The target is an HTH arsR-type domain-containing protein from Actinomycetes.

Target sequence: MATKPSKTDRALASVTRMAVLDALRRANEPMTVQQIAEELGLHPNTIRFHLGRLAQADLVREDQADPTGPGRPRMVYTAAPATKGAEQETAYRLLAEILASYLAETSPSPAAVATAAGQEWGRYLVERPAPFAKMTREEAIDRVLAMLAQLGFEPELDGGRLLLRACPFRAVADRRPDVTCSVHLGLMRGALAEMGAPVEIVNLQPFSAPHPCVANLSESDASHAEAGPART

Starting binder sequence: SIDEFEEYLEENGYDEDEVFSKMLDNFAKYKGYDDEDEMDRYDMDEFFSILESIFETFSFEEAYERVQNEMLFDAFLDR

Backbone model:
């Protein structure tokens, strides 16, 4: 399966461009275009082009070497600080995309399988209520909102709907919404089931720009269910 | 787009580094610079922006040919 690379992935796809970045990462001091060109044995214009591409991806920084010197100030370059979390996140996105695409292409019912998988894991994302505790609709919704916020969805309650302003799975969801959104639907359903919630997720409407993903909730019960046992 | 042109060059076995080096040389001459060292970050941002517009106007083969003839930016910006 082929996926379109992100701007960062494309900035790193060129062997020459990676060599420029590596030279900057090995350097103890900022380097000029000429210094990089001499180290790599390449034309200075080649270096200028690749530095420009790396700068567009925020992988290098550009500074002035000596603003008071004669003539035009020479520009120097340093590698932007590497972020271990960002590199690991990219790798996890790739793994998720591979698995989602395989499931979508090989399962006779990718959405159902993905929903079931999400439901299994959704039960672990919330605390089970105390024995005999009654879960109210409002309390269950609050806990699902907290779970979704912790996962990075930026949830908002709007009447009988959960609006999901961000999607931590966006890169994979854009290519495989049938699998990725079904996992998400399962997560919410599994969490509500684990809590014994008097509310269900009726359906999930996938992201459609400029609109967020929308999870529709089942209708409210009467408020008399609000009387719950005291926690001891 | 520039990314698609890079793929075009690779698929056709063209030397990507040579082509982009020529493009920068062409652009510096069009701007009236004697040396590419005179180009700052704003000039480079302009270069990339114009390249994206060129690839919307010319085919990749046409852009490649005009670079070889040192006419790419003249042909586009003087249209």
């Amino acid at each position: 399966m082929a996926t379109k690379p992100s701007k960062t992935d494309r900035a790193l796809a060129s062997v020459t461009r990676m060599a420029v970045l590596d030279a900057l990462r090995r350097a103890n001091e900022p380097m000029t275009v000429q210094q990089i060109a001499e180290e790599l044995g390449l034309h200075p214009n080649t270096i200028r082009f690749h530095l420009g591409r790396l700068a567009q991806a925020d992988l290098v920084r550009e500074d002035q070497a000596d603003p008071t010197g004669p003539g035009r100030p020479r520009m120097v370059y340093t590698a932007a600080p590497a972020t271990k979390g960002a590199e690991q996140e990219t790798a996890y996105r790739l793994l998720a995309e591979i698995l989602a695409s395989y499931l979508a292409e090989t399962s006779p019912s990718p959405a159902a399988v993905a929903t079931a998988a999400g439901q299994e894991w959704g039960r672990y994302l919330v605390e089970r209520p105390a024995p005999f505790a009654k879960m109210t609709r409002e309390e269950a919704i609050d806990r699902v909102l907290a779970m979704l916020a912790q996962l990075g969805f930026e949830p908002e309650l709007d009447g009988g709907r959960l609006l999901l302003r961000a999607c931590p799975f966006r890169a994979v969801a854009d290519r495989r919404p049938d699998v990725t959104c079904s996992v998400h639907l399962g997560l919410m359903r599994g969490a509500l089931a684990e809590m014994g919630a008097p509310v269900e997720i009726v359906n999930l409407q996938p992201f459609s720009a400029p609109h967020p993903c929308v999870a529709n909730l089942s209708e409210s019960d009467a408020s008399h269910a609000e009387a719950g046992p005291a926690r001891t | 787009s520039i990314d698609e042109f890079e793929e075009y060059l690779e698929e056709n076995g063209y030397d990507e580094d040579e082509v982009f080096s020529k493009m920068l040389d062409n652009f510096a001459k069009y701007k009236g610079y004697d040396d590419e060292d005179e180009m700052d970050r704003y000039d480079m941002d302009e270069f990339f922006s114009i390249l994206e517009s060129i690839f919307e106007t010319f085919s990749f083969e046409e852009a490649y040919e005009r670079v070889q003839n040192e006419m790419l930016f003249d042909a586009f910006l003087d249209r």

All structures and binding effects described here are computed predictions, not experimental observations.

## Variant 1: A28F and D45N

With A28F and D45N, the binder is superior to the starting design by the score. On helix 2, Ala28 has no steady target contact, and the larger Phe28 just grazes target Asn45. Binder position 45, on helix 4, makes no lasting contact as either Asp or Asn. Elsewhere, binder Ile2 and Glu6 come to rest against target Phe49, while two hydrogen bonds to target Asn45 disappear. The mutated residues' own contacts explain little of the gain. This variant becomes the parent, the design on which further mutations are made.

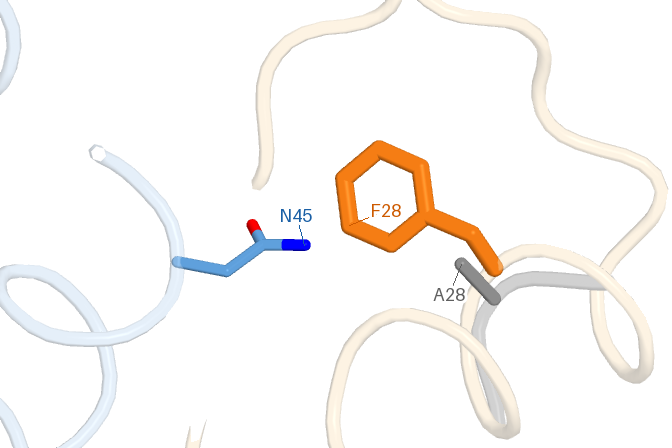
A28F beside target Asn45, with the old side chain gray, the new one orange and target residues blue. Throughout, dashed lines are the polar contacts of just the one model drawn; only those that persist from model to model count as bonds in the text.

## Variant 2: F20Y and Y33G

Combining F20Y with Y33G is predicted to diminish binding. Binder Tyr20 lies against target Phe49 and His50 just as Phe20 does, so its hydroxyl adds no evident contact. In the binder's loop, Gly33 gives up Tyr33's hydrogen bond to target Arg72. That loss, or glycine's extra flexibility, may be the cost, and neither mutation is kept.

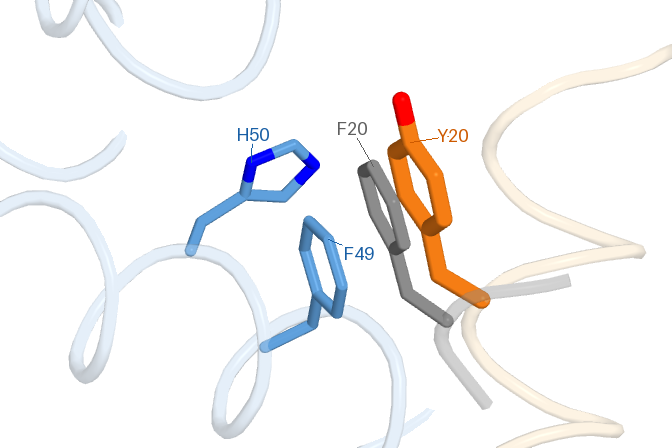
F20Y with target Phe49 and His50.

## Variant 3: D3S and L24F

When D3S and L24F go in together, the modelled interaction gets weaker. On helix 1, the salt bridge from binder Asp3 to target Arg53 becomes a hydrogen bond from a neutral serine. Binder Phe24 meets the same target residues as Leu24, namely Asn45, Arg48 and Phe49, so the extra bulk finds no new partner. Lost charge pairing or a poorer fit could be responsible, and the parent stays.

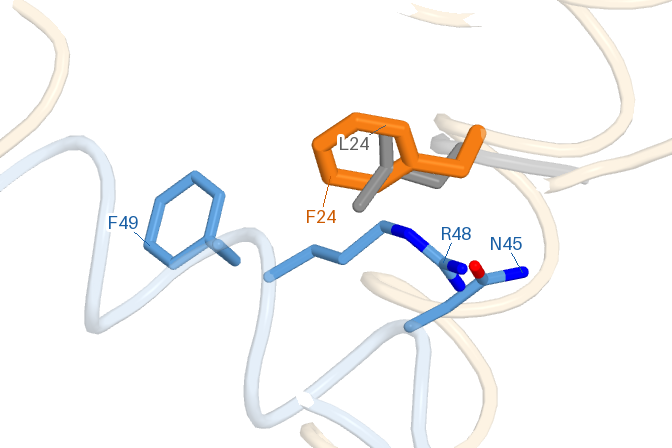
L24F among target Asn45, Arg48 and Phe49.

## Variant 4: E10D, M23K and F47I

The variant carrying E10D, M23K and F47I is inferior by the score. Binder position 10 has no steady contact before or after. Met23 brushes target Phe49 and Phe47 packs against it, whereas Lys23 and Ile47 do neither. The binder shifts, and its Ile2 and Glu6 also leave Phe49. Stripping cover from this aromatic ring is a plausible penalty, and the mutations are dropped.

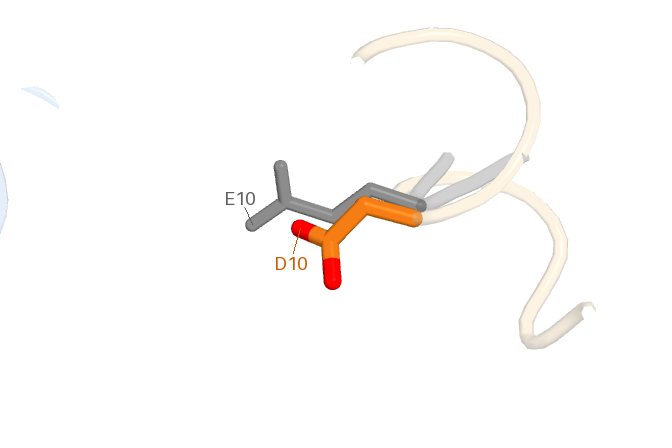
E10D, with the old binder laid onto the new pose and no target residue near enough to draw.

## Variant 5: F20H and E38D

F20H paired with E38D is predicted to boost binding. Binder His20 keeps the packing on target Phe49 and replaces Phe20's packing on His50 with a hydrogen bond, something an imidazole can make and a phenyl ring cannot. On helix 3, Glu38 has a backbone hydrogen bond to target Arg72 and leans on Arg74; the shorter Asp38 forms a salt bridge with Arg72 instead.

The pose shifts, bringing binder Met23 onto target Phe49 and Phe28 onto target Asn45, although Glu6 loses its bridge to target Arg53. Either new polar contact could contribute, and both mutations enter the parent.

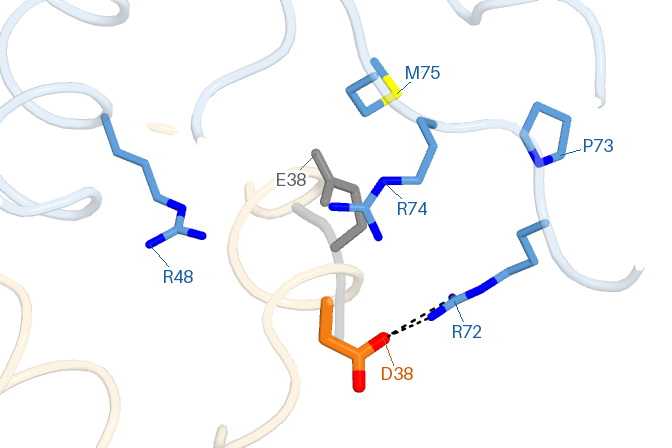
E38D near target Arg48, Arg72, Pro73, Arg74 and Met75.

## Variant 6: M23Y, R41H and M44L

The modelled interaction weakens with M23Y, R41H and M44L. Binder Tyr23 still packs on target Phe49, and Leu44 on target Gly52, like the methionines they replace. His41 keeps Arg41's packing against target Arg72 and Met75 and relieves a close approach of positive charges, but loses the hydrogen bond to the backbone of target Pro73. That bond may matter more than the repulsion, though three simultaneous changes leave this open. The parent is retained.

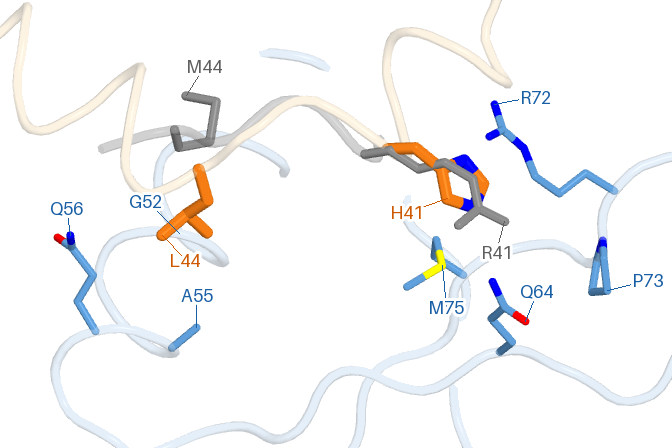
R41H and M44L with target Gly52, Ala55, Gln56, Gln64, Arg72, Pro73 and Met75.

## Variant 7: H20F and N45D

Restoring two starting residues through H20F and N45D gives a design inferior to the parent by the score. Binder Phe20 packs on target Phe49 and His50 but cannot make His20's hydrogen bond. In the current parent, binder Asn45 hydrogen-bonds to target Gln56, while Asp45 has no steady partner. Each reversal thus removes a hydrogen bond, and either could account for the decline. Neither is adopted.

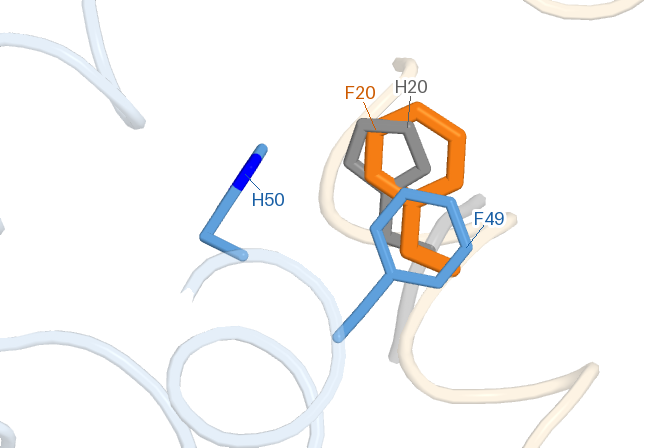
H20F against target Phe49 and His50.

## Variant 8: H20L, M23A and L24I

Three mutations on helix 2, H20L, M23A and L24I, are predicted to diminish binding. Binder Leu20 stays on target Phe49 without the hydrogen bond to His50, and Ala23 is too short to reach Phe49 as Met23 does. Ile24 keeps Leu24's contact with target Asn45 but trades Arg48 for Phe49. The pose moves, and binder Asp17 and Ser21 lose contacts, suggesting that the helix seats less well. The parent is unchanged.

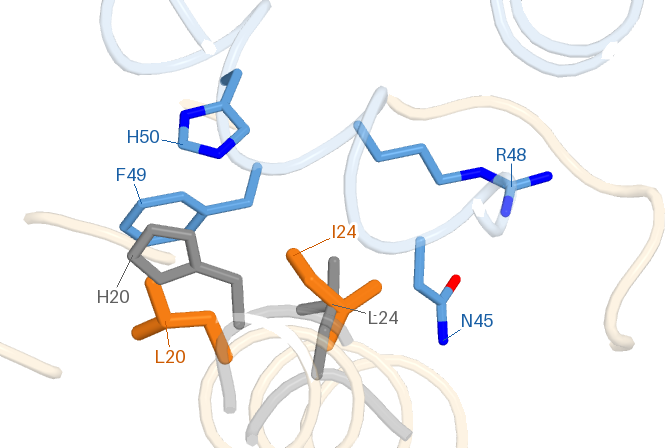
L24I and H20L with target Asn45, Arg48, Phe49 and His50.

## Variant 9: E7R, D37E and N45D

For E7R, D37E and N45D together, the modelled interaction is weaker. Binder position 7 makes no steady contact in either form. Glu37 preserves Asp37's salt bridge with target Arg72 and adds some packing there. Asp45 again loses the hydrogen bond to target Gln56, which makes it a reasonable suspect, although it has not been tested alone. The set is discarded.

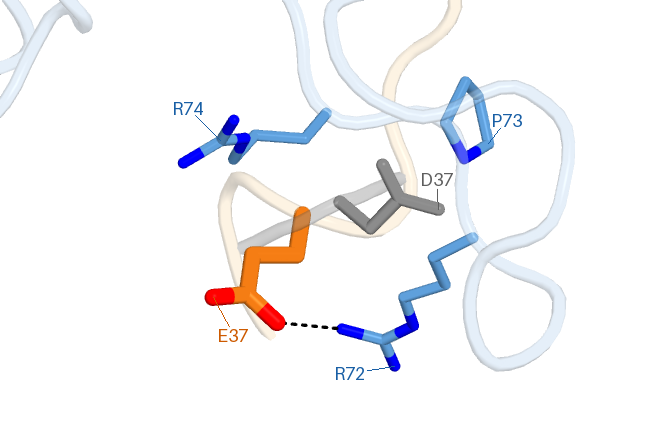
D37E beside target Arg72, Pro73 and Arg74.

## Variant 10: Y30R, M44H and Q68M

By the score, the combination of Y30R, M44H and Q68M is superior. Binder positions 30 and 68, on helices 2 and 5, have no steady target contact before or after. His44, on helix 4, keeps Met44's packing against target Gly52 and adds a hydrogen bond to target Glu62. Binder Glu6 also regains its bridge to target Arg53, and Ile2 and Leu24 return to Phe49.

A ring that can both pack and donate to a carboxylate offers the most direct explanation, but indirect effects of the other mutations remain possible. All three pass into the parent.

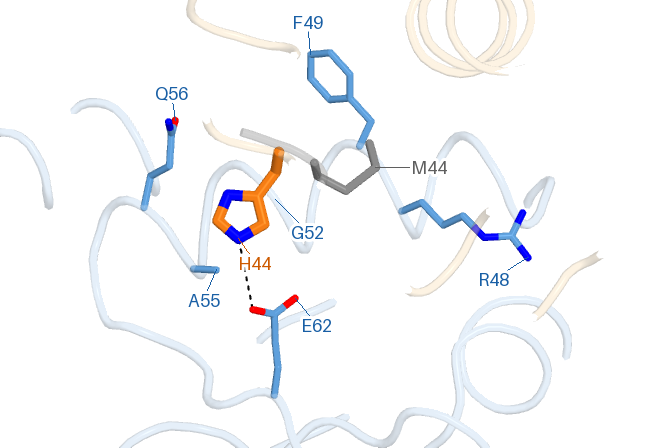
M44H among target Arg48, Phe49, Gly52, Ala55, Gln56 and Glu62.

## Variant 11: E36N and D37F

E36N with D37F leaves predicted binding about the same. Binder Asn36 keeps Glu36's hydrogen bond to target Gln34 and adds one to Arg48. Phe37 packs on target Arg72 as Asp37 does, but forfeits the salt bridge that the aspartate now makes with Arg74. Binder His44 also loses its bond to target Glu62. Gains and losses may cancel, and the parent stands.

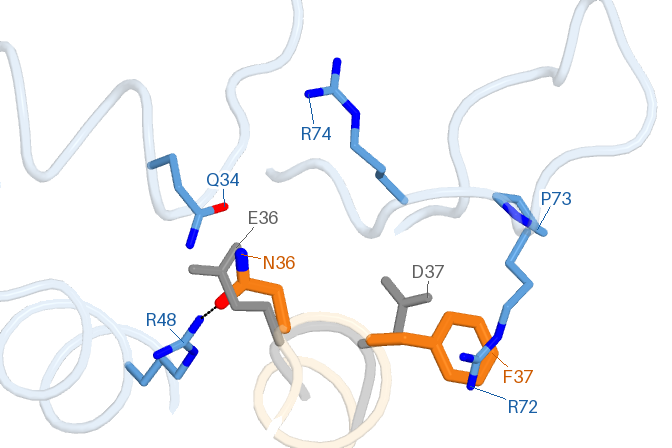
E36N and D37F with target Gln34, Arg48, Arg72, Pro73 and Arg74.

## Variant 12: E36A and R41Q

The pair E36A and R41Q is level with the parent by the score. Binder Ala36 loses the hydrogen bond to target Gln34 and only grazes Arg48. Gln41 preserves Arg41's bond to the target Pro73 backbone and its packing on Met75, and replaces the like-charge encounter with Arg72 by a hydrogen bond. A neutral amide seems to suit this site, perhaps offsetting the loss at position 36. Neither mutation is carried forward.

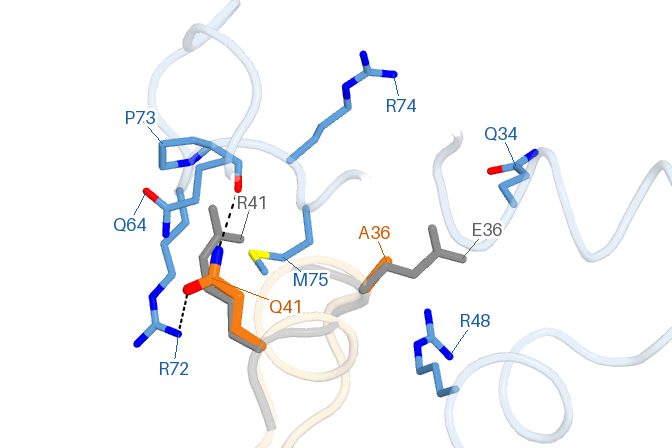
R41Q and E36A near target Gln34, Arg48, Gln64, Arg72, Pro73, Arg74 and Met75.

## Variant 13: R41W and Y42E

Introducing R41W and Y42E makes the modelled interaction weaker. Binder Trp41 abandons Arg41's contacts with target Arg72, Pro73 and Met75, leaving a backbone hydrogen bond to Glu62. In the adjoining loop, binder Tyr42 packs on target Arg48 and hydrogen-bonds to its backbone; Glu42 does neither, despite its complementary charge. The binder shifts, probably because two neighboring anchors go at once, and the parent is kept.

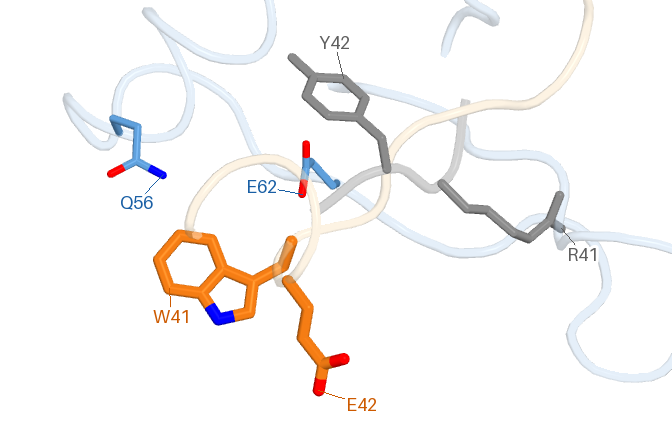
R41W and Y42E with target Gln56 and Glu62, the old binder laid onto the new pose.

## Variant 14: E16W and S21N

E16W plus S21N is predicted to diminish binding sharply. Binder Glu16 has no steady contact, whereas Trp16 reaches target Phe49. Asn21 exchanges Ser21's hydrogen bond and packing with target His43 for bonds to Asn45 and Thr46. Meanwhile, binder Glu6 loses its salt bridges to target Arg17 and Arg53, and Asp17 its hydrogen bond to Thr16. The larger side chains may gain local contacts at the expense of the surrounding polar network. Both are rejected.

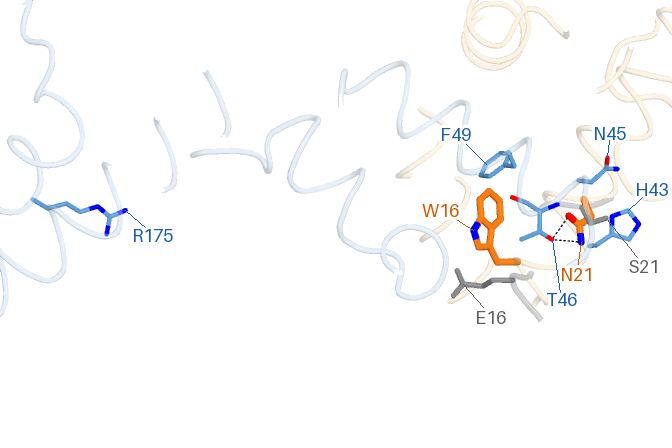
S21N and E16W with target His43, Asn45, Thr46, Phe49 and Arg175.

## Variant 15: D25E and N45H

With D25E and N45H, the modelled interaction is essentially unchanged. Binder position 25 only skims target Asn45 as either acid. Binder His45 keeps the asparagine's hydrogen bond to target Gln56 and adds packing against it. Like Asn, and unlike charged Asp, histidine can donate a hydrogen bond, which may explain why it is tolerated. The parent remains in place.

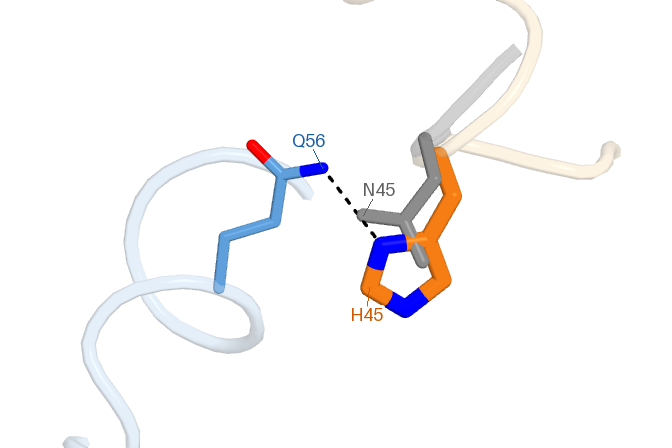
N45H beside target Gln56.

## Variant 16: E6I, E10K and F47H

The design with E6I, E10K and F47H is far inferior by the score. It cannot be placed on the target with confidence, so only the parent's contacts can guide interpretation. Isoleucine cannot form binder Glu6's salt bridges with target Arg17 and Arg53, and His47 puts a more polar ring where Phe47 packs on target Phe49. Binder Glu10 has no steady contact, but lysine further reduces helix 1's negative charge near an arginine-rich surface. Any of these could contribute, and none is kept.

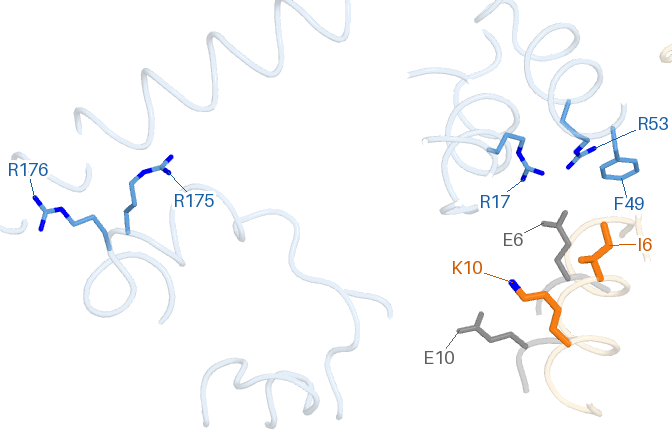
E6I and E10K with target Arg17, Phe49, Arg53, Arg175 and Arg176.

## Variant 17: D17S, S21V and D37N

Together, D17S, S21V and D37N have little effect on predicted binding. Binder Asp17 contacts target Thr16, Leu42 and Thr46, while Ser17 retains only a light touch on Thr46. Val21 loses Ser21's hydrogen bond to target His43 but packs across His43, Asn45 and Thr46, with a backbone bond to Asn45. Asn37 swaps the salt bridge to target Arg74 for hydrogen bonds to the backbone of Arg72 and Pro73. The new contacts may compensate for those lost, and the parent stays.

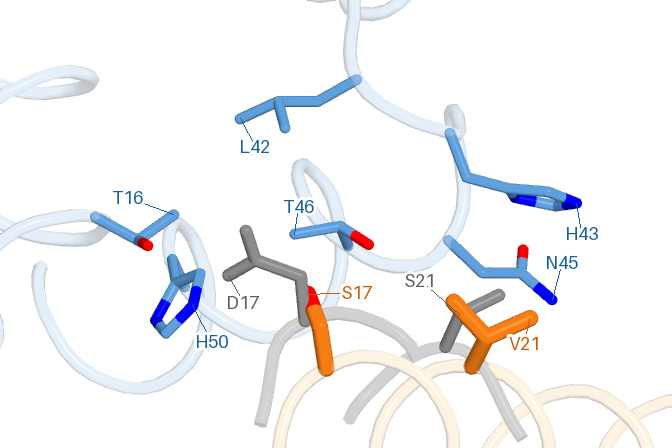
S21V and D17S among target Thr16, Leu42, His43, Asn45, Thr46 and His50.

## What the target wants

The best design is variant 10, which carries F20H, A28F, Y30R, E38D, M44H, D45N and Q68M. It is far superior to the start by the score, and its interface is predicted with confidence.

Final binder sequence: SIDEFEEYLEENGYDEDEVHSKMLDNFFKRKGYDDEDDMDRYDHNEFFSILESIFETFSFEEAYERVMNEMLFDAFLDR

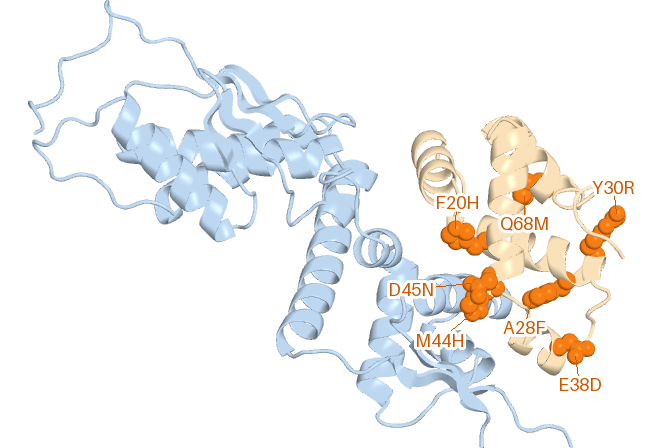
The final complex, with the target pale blue, the binder pale orange and side chains that differ from the start as orange spheres.

The predictions favor a largely hydrophobic cradle around target Phe49, supplied by binder Ile2, His20, Met23, Leu24, Phe47 and Phe48, with Phe28 and Tyr42 against target Arg48. Around it they favor acids facing arginines: binder Asp3 and Glu6 toward target Arg10, Arg17 and Arg53, Asp38 toward Arg72, and Asp40 toward Arg48.

Polar side chains able to donate hydrogen bonds are favored at binder position 44 (His, toward target Glu62), position 45 (Asn or His, toward Gln56) and position 41 (Arg or Gln, toward the Pro73 backbone). Histidine also appears preferable at position 20, although its bond to target His50 is not a steady feature of the final model. Positions 36 and 37 are more permissive.

The predictions argue against removing helix 1's interface acids, replacing Phe47 or Tyr42, returning to Asp45, and pairing Trp16 with Asn21. Since every variant combines mutations, these preferences for individual residues remain inferences.